# Mutating a minibinder against a bacterial AraC family transcriptional regulator

Target, a bacterial AraC family transcriptional regulator: MTPELKEIEPRKLVGSCITTTLSFDDTAALWKGFMSRHKEIVNRVDSGFYSMQVYPPGFKVEEFTRETEFERWAAVEVTSFDALPEGMQTKTLAGGLYAVFKHVGPVKKFVETSNYIYGTWLPQSDYRLDDRAHFERLGDKYYGPEHPESEEEIWLPIQLKPESNK

Starting binder: MDEVIKMMKEAFEEALEMVEELEEKAKKDGDEDGLYIYLMLIGHISVIYSLLFIYLQRKKEEEEEKKKKKKK

All structures and binding outcomes here are computed predictions, and none comes from an experiment.

## Design 1: S46F/F53W

Binder S46 hydrogen-bonds to target E136, and binder F53 rests against target Y118, L122, P123 and L129. What happens when both grow larger?

Result: The predicted effect is strongly negative, and the starting design remains the running best. No reliable bound structure emerges. Phenylalanine cannot make the serine's hydrogen bond and may crowd E136, but the two mutations are not tested separately.

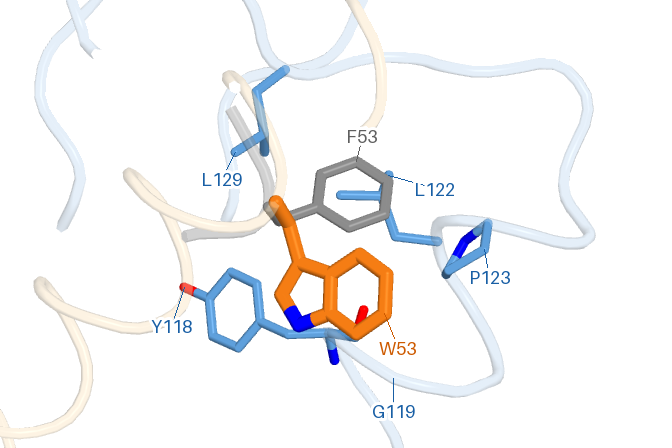
F53W near target Y118, L122, P123 and L129, with the old side chain gray, the new one orange and target residues blue. These views use one predicted model apiece and draw its polar contacts as dashes; the description keeps to bonds found in a majority of the models.

## Design 2: F12L

F12, on the binder's first helix, touches target V111. How does a smaller hydrophobic residue fare?

Result: Predicted affinity is essentially unchanged, so F12 stays. Leucine makes no consistent contact with the target, and hydrogen bonds to target R72 and L129 disappear elsewhere. The ring's contact with V111 probably contributes little.

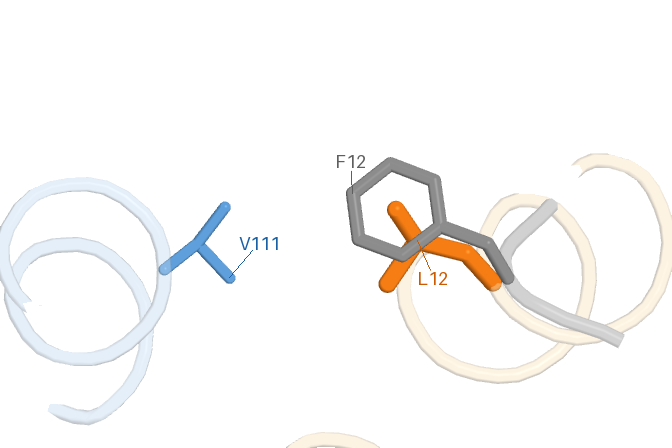
F12L beside target V111.

## Design 3: M7Q/D33N/L51R

Binder M7 lies against target F64, T65 and R66, while binder D33 has no regular partner. Binder L51 sits among target Y55, F59, V61 and F64. What does this set of polar replacements do?

Result: It is predicted to weaken binding greatly and is discarded. The binder's placement becomes uncertain. L51R is the likeliest cause, since it brings a charge into a hydrophobic cluster, though the other mutations may contribute.

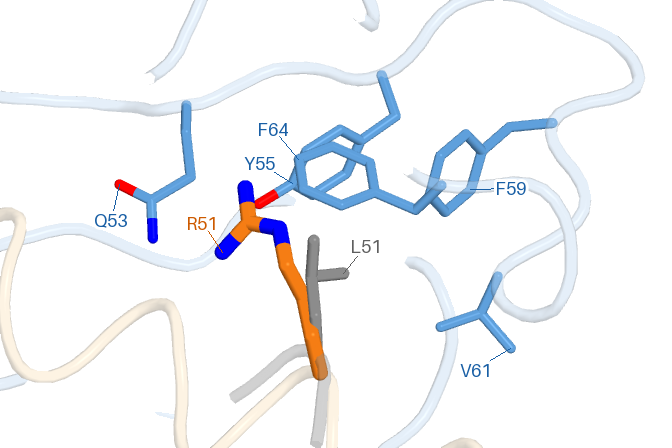
L51R overlaid on the earlier design's pose, with target Y55, F59, V61 and F64.

## Design 4: A11Q/Y36M/I45V

Binder A11 touches target R66, binder Y36 covers target A28, W31, K32 and M35, and binder I45 meets target F110. What follows from enlarging the first and trimming the others?

Result: Predicted affinity is lower, and the running best stands. Q11 and V45 keep the same partners, but M36 no longer reaches target M35. Losing the broad aromatic face, or thinning the packing on F110, could account for the drop.

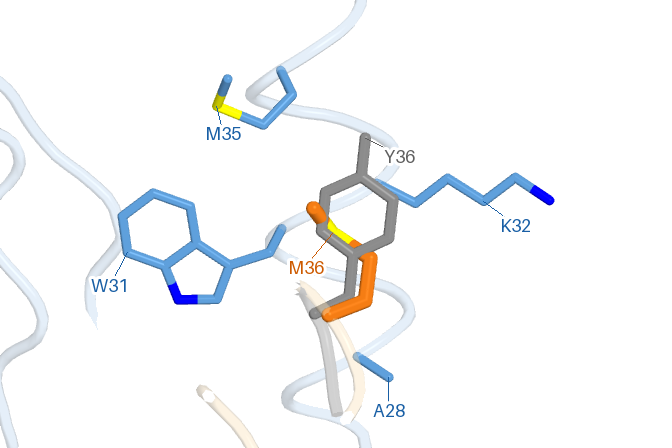
Y36M with target A28, W31, K32 and M35.

## Design 5: L22Y/L41Y/Q57W

Binder L22 and L41 both touch target V107, with L22 also reaching target P145. Binder Q57 lies along target R128 and hydrogen-bonds to the backbone of target L129. How do aromatics do at these positions?

Result: The predicted effect is negative and large, so none is kept. There is no dependable model of the complex. Two new rings may crowd V107, and tryptophan may not reproduce the glutamine's backbone bond.

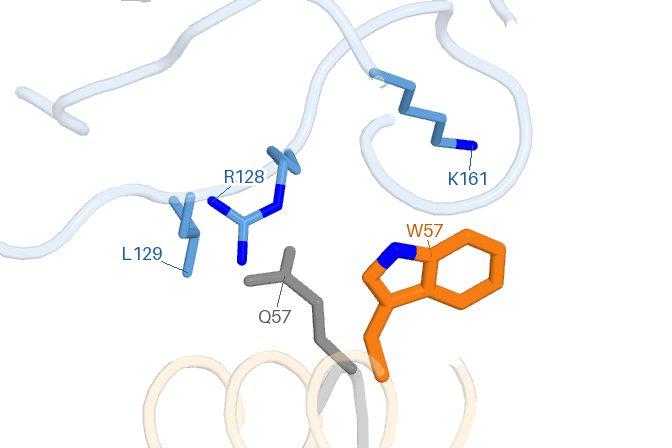
Q57W overlaid on the earlier design's pose, with target R128, L129 and K161.

## Design 6: Y36W/I42H/F53E

Binder Y36 sits by target W31, binder I42 against target F110 and E136, and binder F53 on the patch around target Y118 and L129. What happens with a larger ring, a polar ring and an acid, respectively?

Result: Predicted affinity is far lower, with no credible bound arrangement, and the mutations are dropped. Putting polar or charged groups against hydrophobic surfaces at 42 and 53 is a plausible cause, as is crowding at 36.

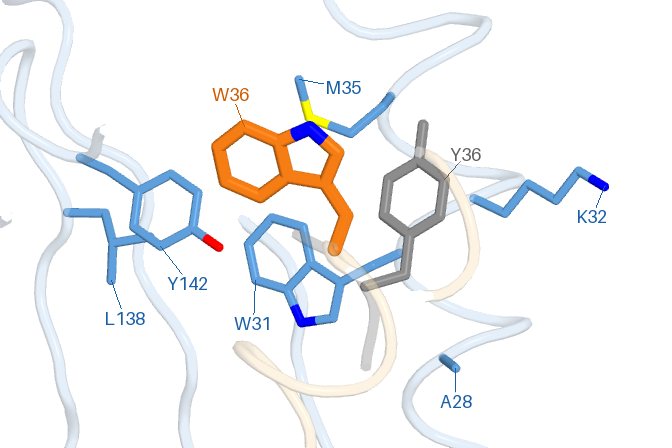
Y36W overlaid on the earlier design's pose, with target A28, W31, K32 and M35.

## Design 7: F53V

Binder F53 spans target Y118, L122, P123 and L129. What does shrinking it to valine do?

Result: The predicted effect is neutral, and F53 is retained. Valine still touches Y118 and L129 but falls short of L122 and P123. This suggests that modest hydrophobic coverage suffices here.

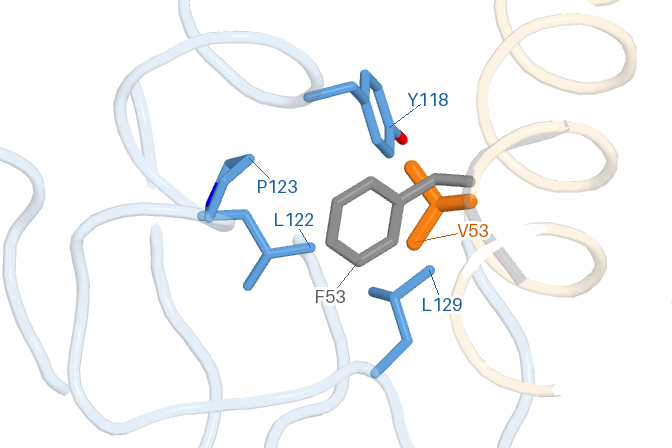
F53V with target Y118, L122, P123 and L129.

## Design 8: Y49G

Binder Y49 lies across target S114, N115 and Y118 and hydrogen-bonds to N115. What if the side chain is removed?

Result: Predicted affinity hardly moves, and the running best stays. Glycine only grazes Y118. The contacts do not explain why so much can be lost at so little cost, but tyrosine appears dispensable.

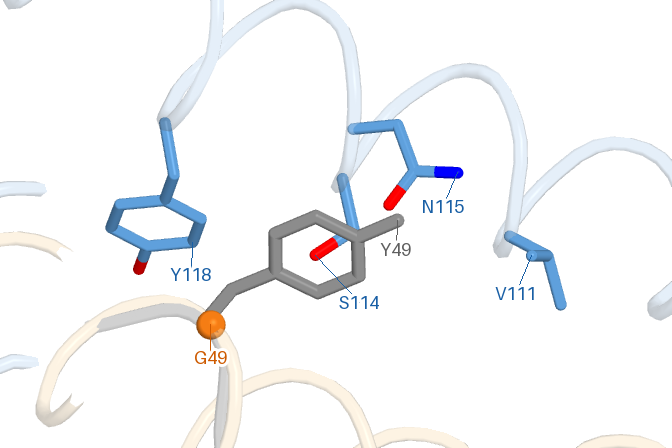
Y49G with target S114, N115 and Y118.

## Design 9: E14D

Binder E14 forms a salt bridge with target R66. How does a shorter acid compare?

Result: The mutation is predicted to leave binding about the same and is not adopted. Aspartate keeps the salt bridge, probably because the long, flexible arginine can reach either acid.

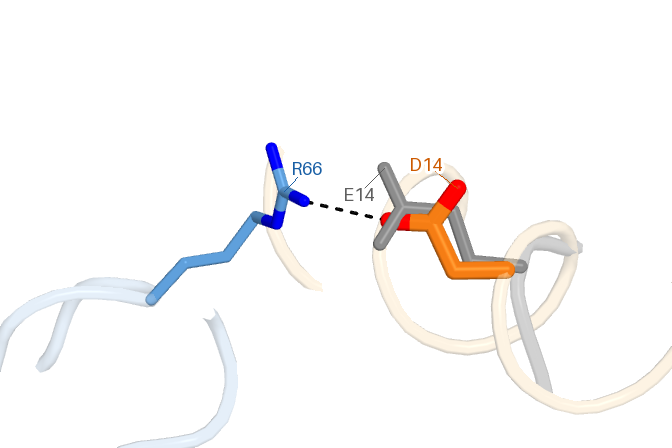
E14D beside target R66.

## Design 10: S50H

Binder S50 touches target Y118 and H134. What does a histidine ring do between them?

Result: Predicted affinity is higher, and this design becomes the running best. H50 keeps both neighbours, hydrogen-bonds to Y118 and also reaches target L129. It probably fills space that serine leaves open while offering a polar partner to the tyrosine.

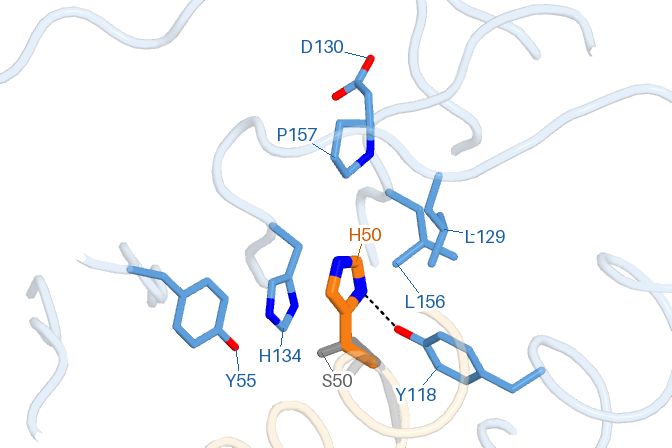
S50H with target Y118, L129 and H134.

## Design 11: M40Q

Binder M40 rests on target D25, T27 and A28, where a loop enters a helix. How does an amide of similar length fare?

Result: The predicted effect is negligible, so M40 remains. Glutamine keeps those neighbours and adds hydrogen bonds to the backbone of T27 and A28. These may only repay the cost of taking the amide out of water.

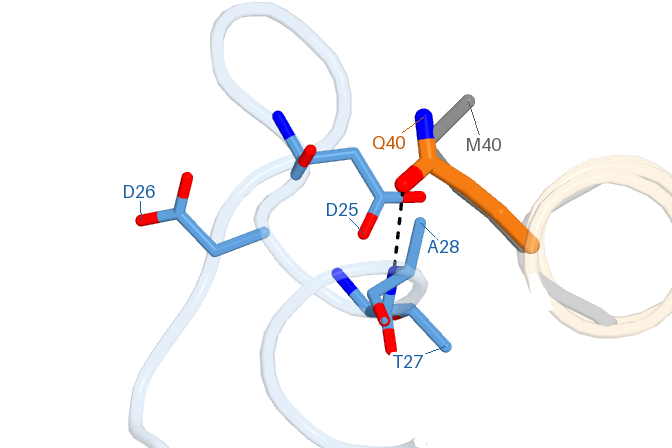
M40Q with target D25, T27 and A28.

## Design 12: L39K/L51E

Binder L39 nestles against target W31 and L138, and its backbone hydrogen-bonds to target R72. Binder L51 occupies the cluster of target Y55, F59, V61 and F64. What happens when both become charged?

Result: The pair is predicted to weaken binding severely and is rejected. No trustworthy complex is obtained. Burying charge is the likely problem. Both charges tried at 51 accompany large losses, although neither is tested alone.

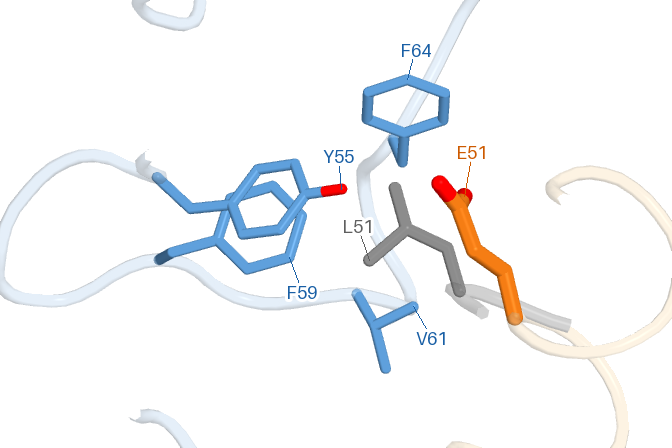
L51E overlaid on the earlier design's pose, with target Y55, F59, V61 and F64.

## Design 13: E20D/M40Q/Y49N

Binder E20 has no consistent partner, binder M40 rests on target D25, T27 and A28, and binder Y49 meets target S114, N115 and Y118. What do these mutations do together?

Result: The predicted effect is positive, and all three enter the running best. Q40 again bonds to the backbone of T27 and A28, while D20 makes no lasting contact. N49 hydrogen-bonds to both S114 and N115 and still touches Y118. Since M40Q alone is neutral, the asparagine's fit to this polar patch is an attractive explanation, but it is not isolated.

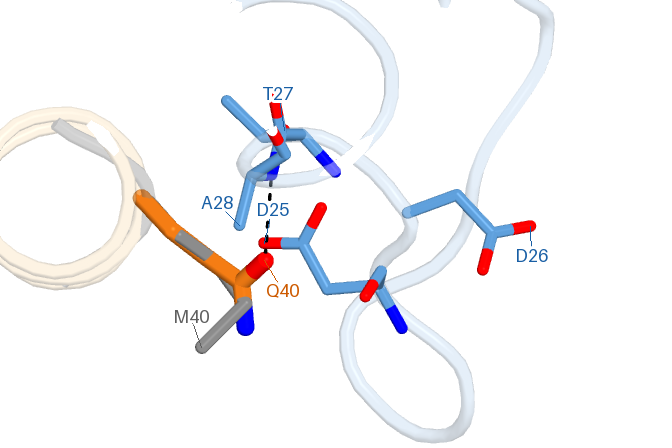
M40Q with target D25, T27 and A28.

## Design 14: M7H/N49S/F53W

Binder M7 contacts target F64, T65 and R66, binder N49 bonds to target S114 and N115, and binder F53 covers target Y118, L122, P123 and L129. How do these replacements compare?

Result: Predicted affinity is lower, so the running best holds. H7 loses regular contact with the target, S49 bonds only to S114, and W53 trades P123 for target R128. Any of these could contribute. Tryptophan can fit at 53 in this model, which adds to the suspicion on S46F in design 1.

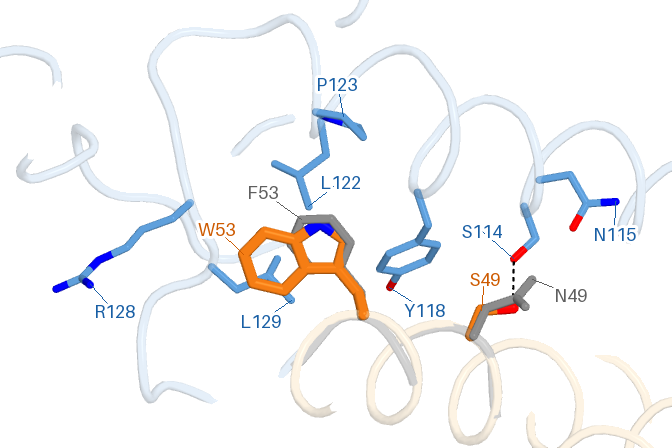
F53W and N49S with target S114, N115, Y118, L122, P123 and R128.

## Design 15: E10R/E61D

In the running best, binder E10 pairs with target R66 and binder E61 with target R128. What follows from reversing one charge and shortening the other side chain?

Result: Predicted affinity stays about level, and neither mutation is kept. D61 preserves its salt bridge, whereas R10 has no stable partner. The lost bridge probably matters little, as is common for exposed charge pairs.

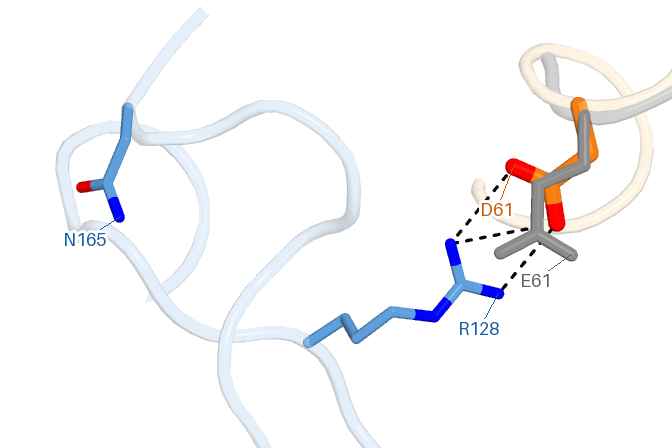
E61D with target R128 and N165.

## Design 16: F53V

Binder F53 still touches target Y118, L122, P123 and L129. How does valine fare with H50 and N49 nearby?

Result: The predicted effect is again neutral, and F53 stays. Valine holds Y118 and L129, while binder H50 gains contact with target P157 and binder Q57 with target L129. The reach to L122 and P123 seems optional in both backgrounds.

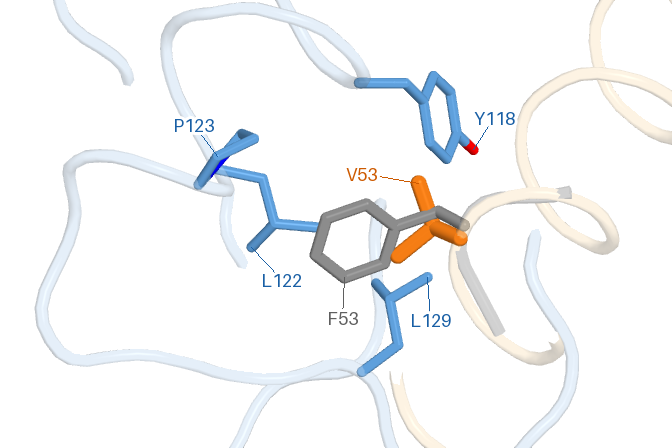
F53V with target Y118, L122, P123 and L129.

## Design 17: V47L/I54V

Binder V47 touches target Q53 and F70, and binder I54 touches target V61 and L129. What happens when one grows and the other shrinks?

Result: Binding is predicted to be much the same, leaving the running best in place. L47 additionally reaches target L22 and F64, and V54 keeps its partners. Both sites may tolerate small size changes, or a gain may cancel a loss.

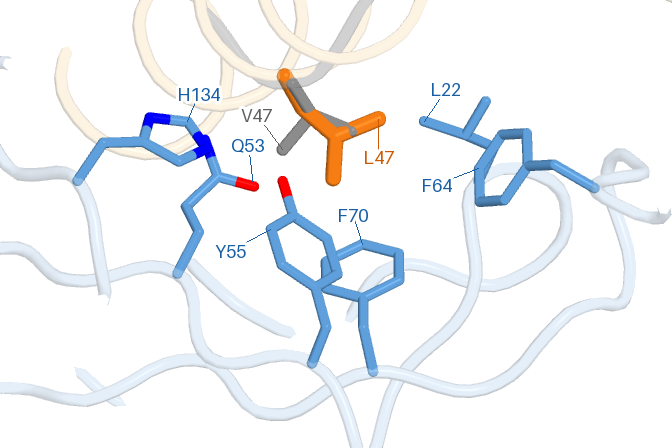
V47L with target L22, Q53, F64 and F70.

## Design 18: L22Y/I54L

Binder L22 contacts target V107 and P145, and binder I54 sits between target V61 and L129. What do tyrosine and leucine do here?

Result: The pair is predicted to strengthen binding and joins the running best. Y22 keeps V107 but loses P145, and L54 has the same neighbours as before. Elsewhere, binder E23 shifts from target E146 to V107, and binder D33 pairs with target K32. A subtle repacking may be responsible, but the contacts single out neither mutation. L22Y alone seems unlikely to explain design 5.

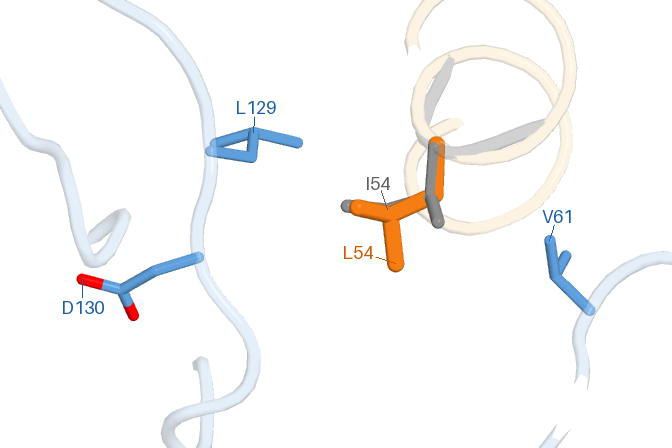
I54L with target V61, L129 and D130.

## The final design

Design 18 is the overall best. It carries E20D/L22Y/M40Q/Y49N/S50H/I54L, with a confidently modelled interface and a predicted affinity far higher than at the start.

Final binder: MDEVIKMMKEAFEEALEMVDEYEEKAKKDGDEDGLYIYLQLIGHISVINHLLFLYLQRKKEEEEEKKKKKKK

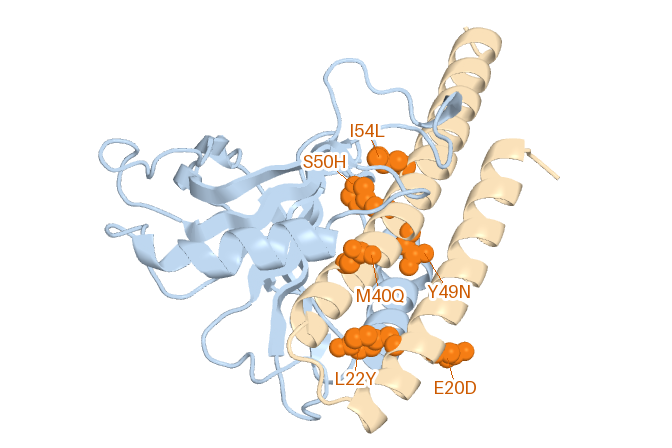
The final complex, with the target pale blue, the binder pale orange and side chains that differ from the start as orange spheres.

## What this target wants

The predictions favor a long helix, the binder's second, that alternates hydrophobic packing with well-placed polar groups. Its main hydrophobic contacts are L39 on target W31 and L138, I42 and I45 on target F110, and L51 among target Y55, F59, V61 and F64. Aromatic Y36 covers the area around target W31. Support for these choices comes from designs with several mutations, so their individual importance is uncertain.

Among the polar positions, the clearest preference is histidine over serine at 50, beside target Y118 and H134. The best design also has a small hydrogen-bonding residue at 46 for target E136, asparagine at 49 for target S114 and N115, and glutamine at 40 for the backbone of target T27 and A28, though that glutamine brings no predicted gain alone.

Position 53 accepts phenylalanine or valine. Leucine at 54 and tyrosine at 22 are favored as a pair, and either acid serves at 14 and 61. The predictions argue against charges at 39, 51 and 53, a large ring at 46, and adding several bulky aromatics at once.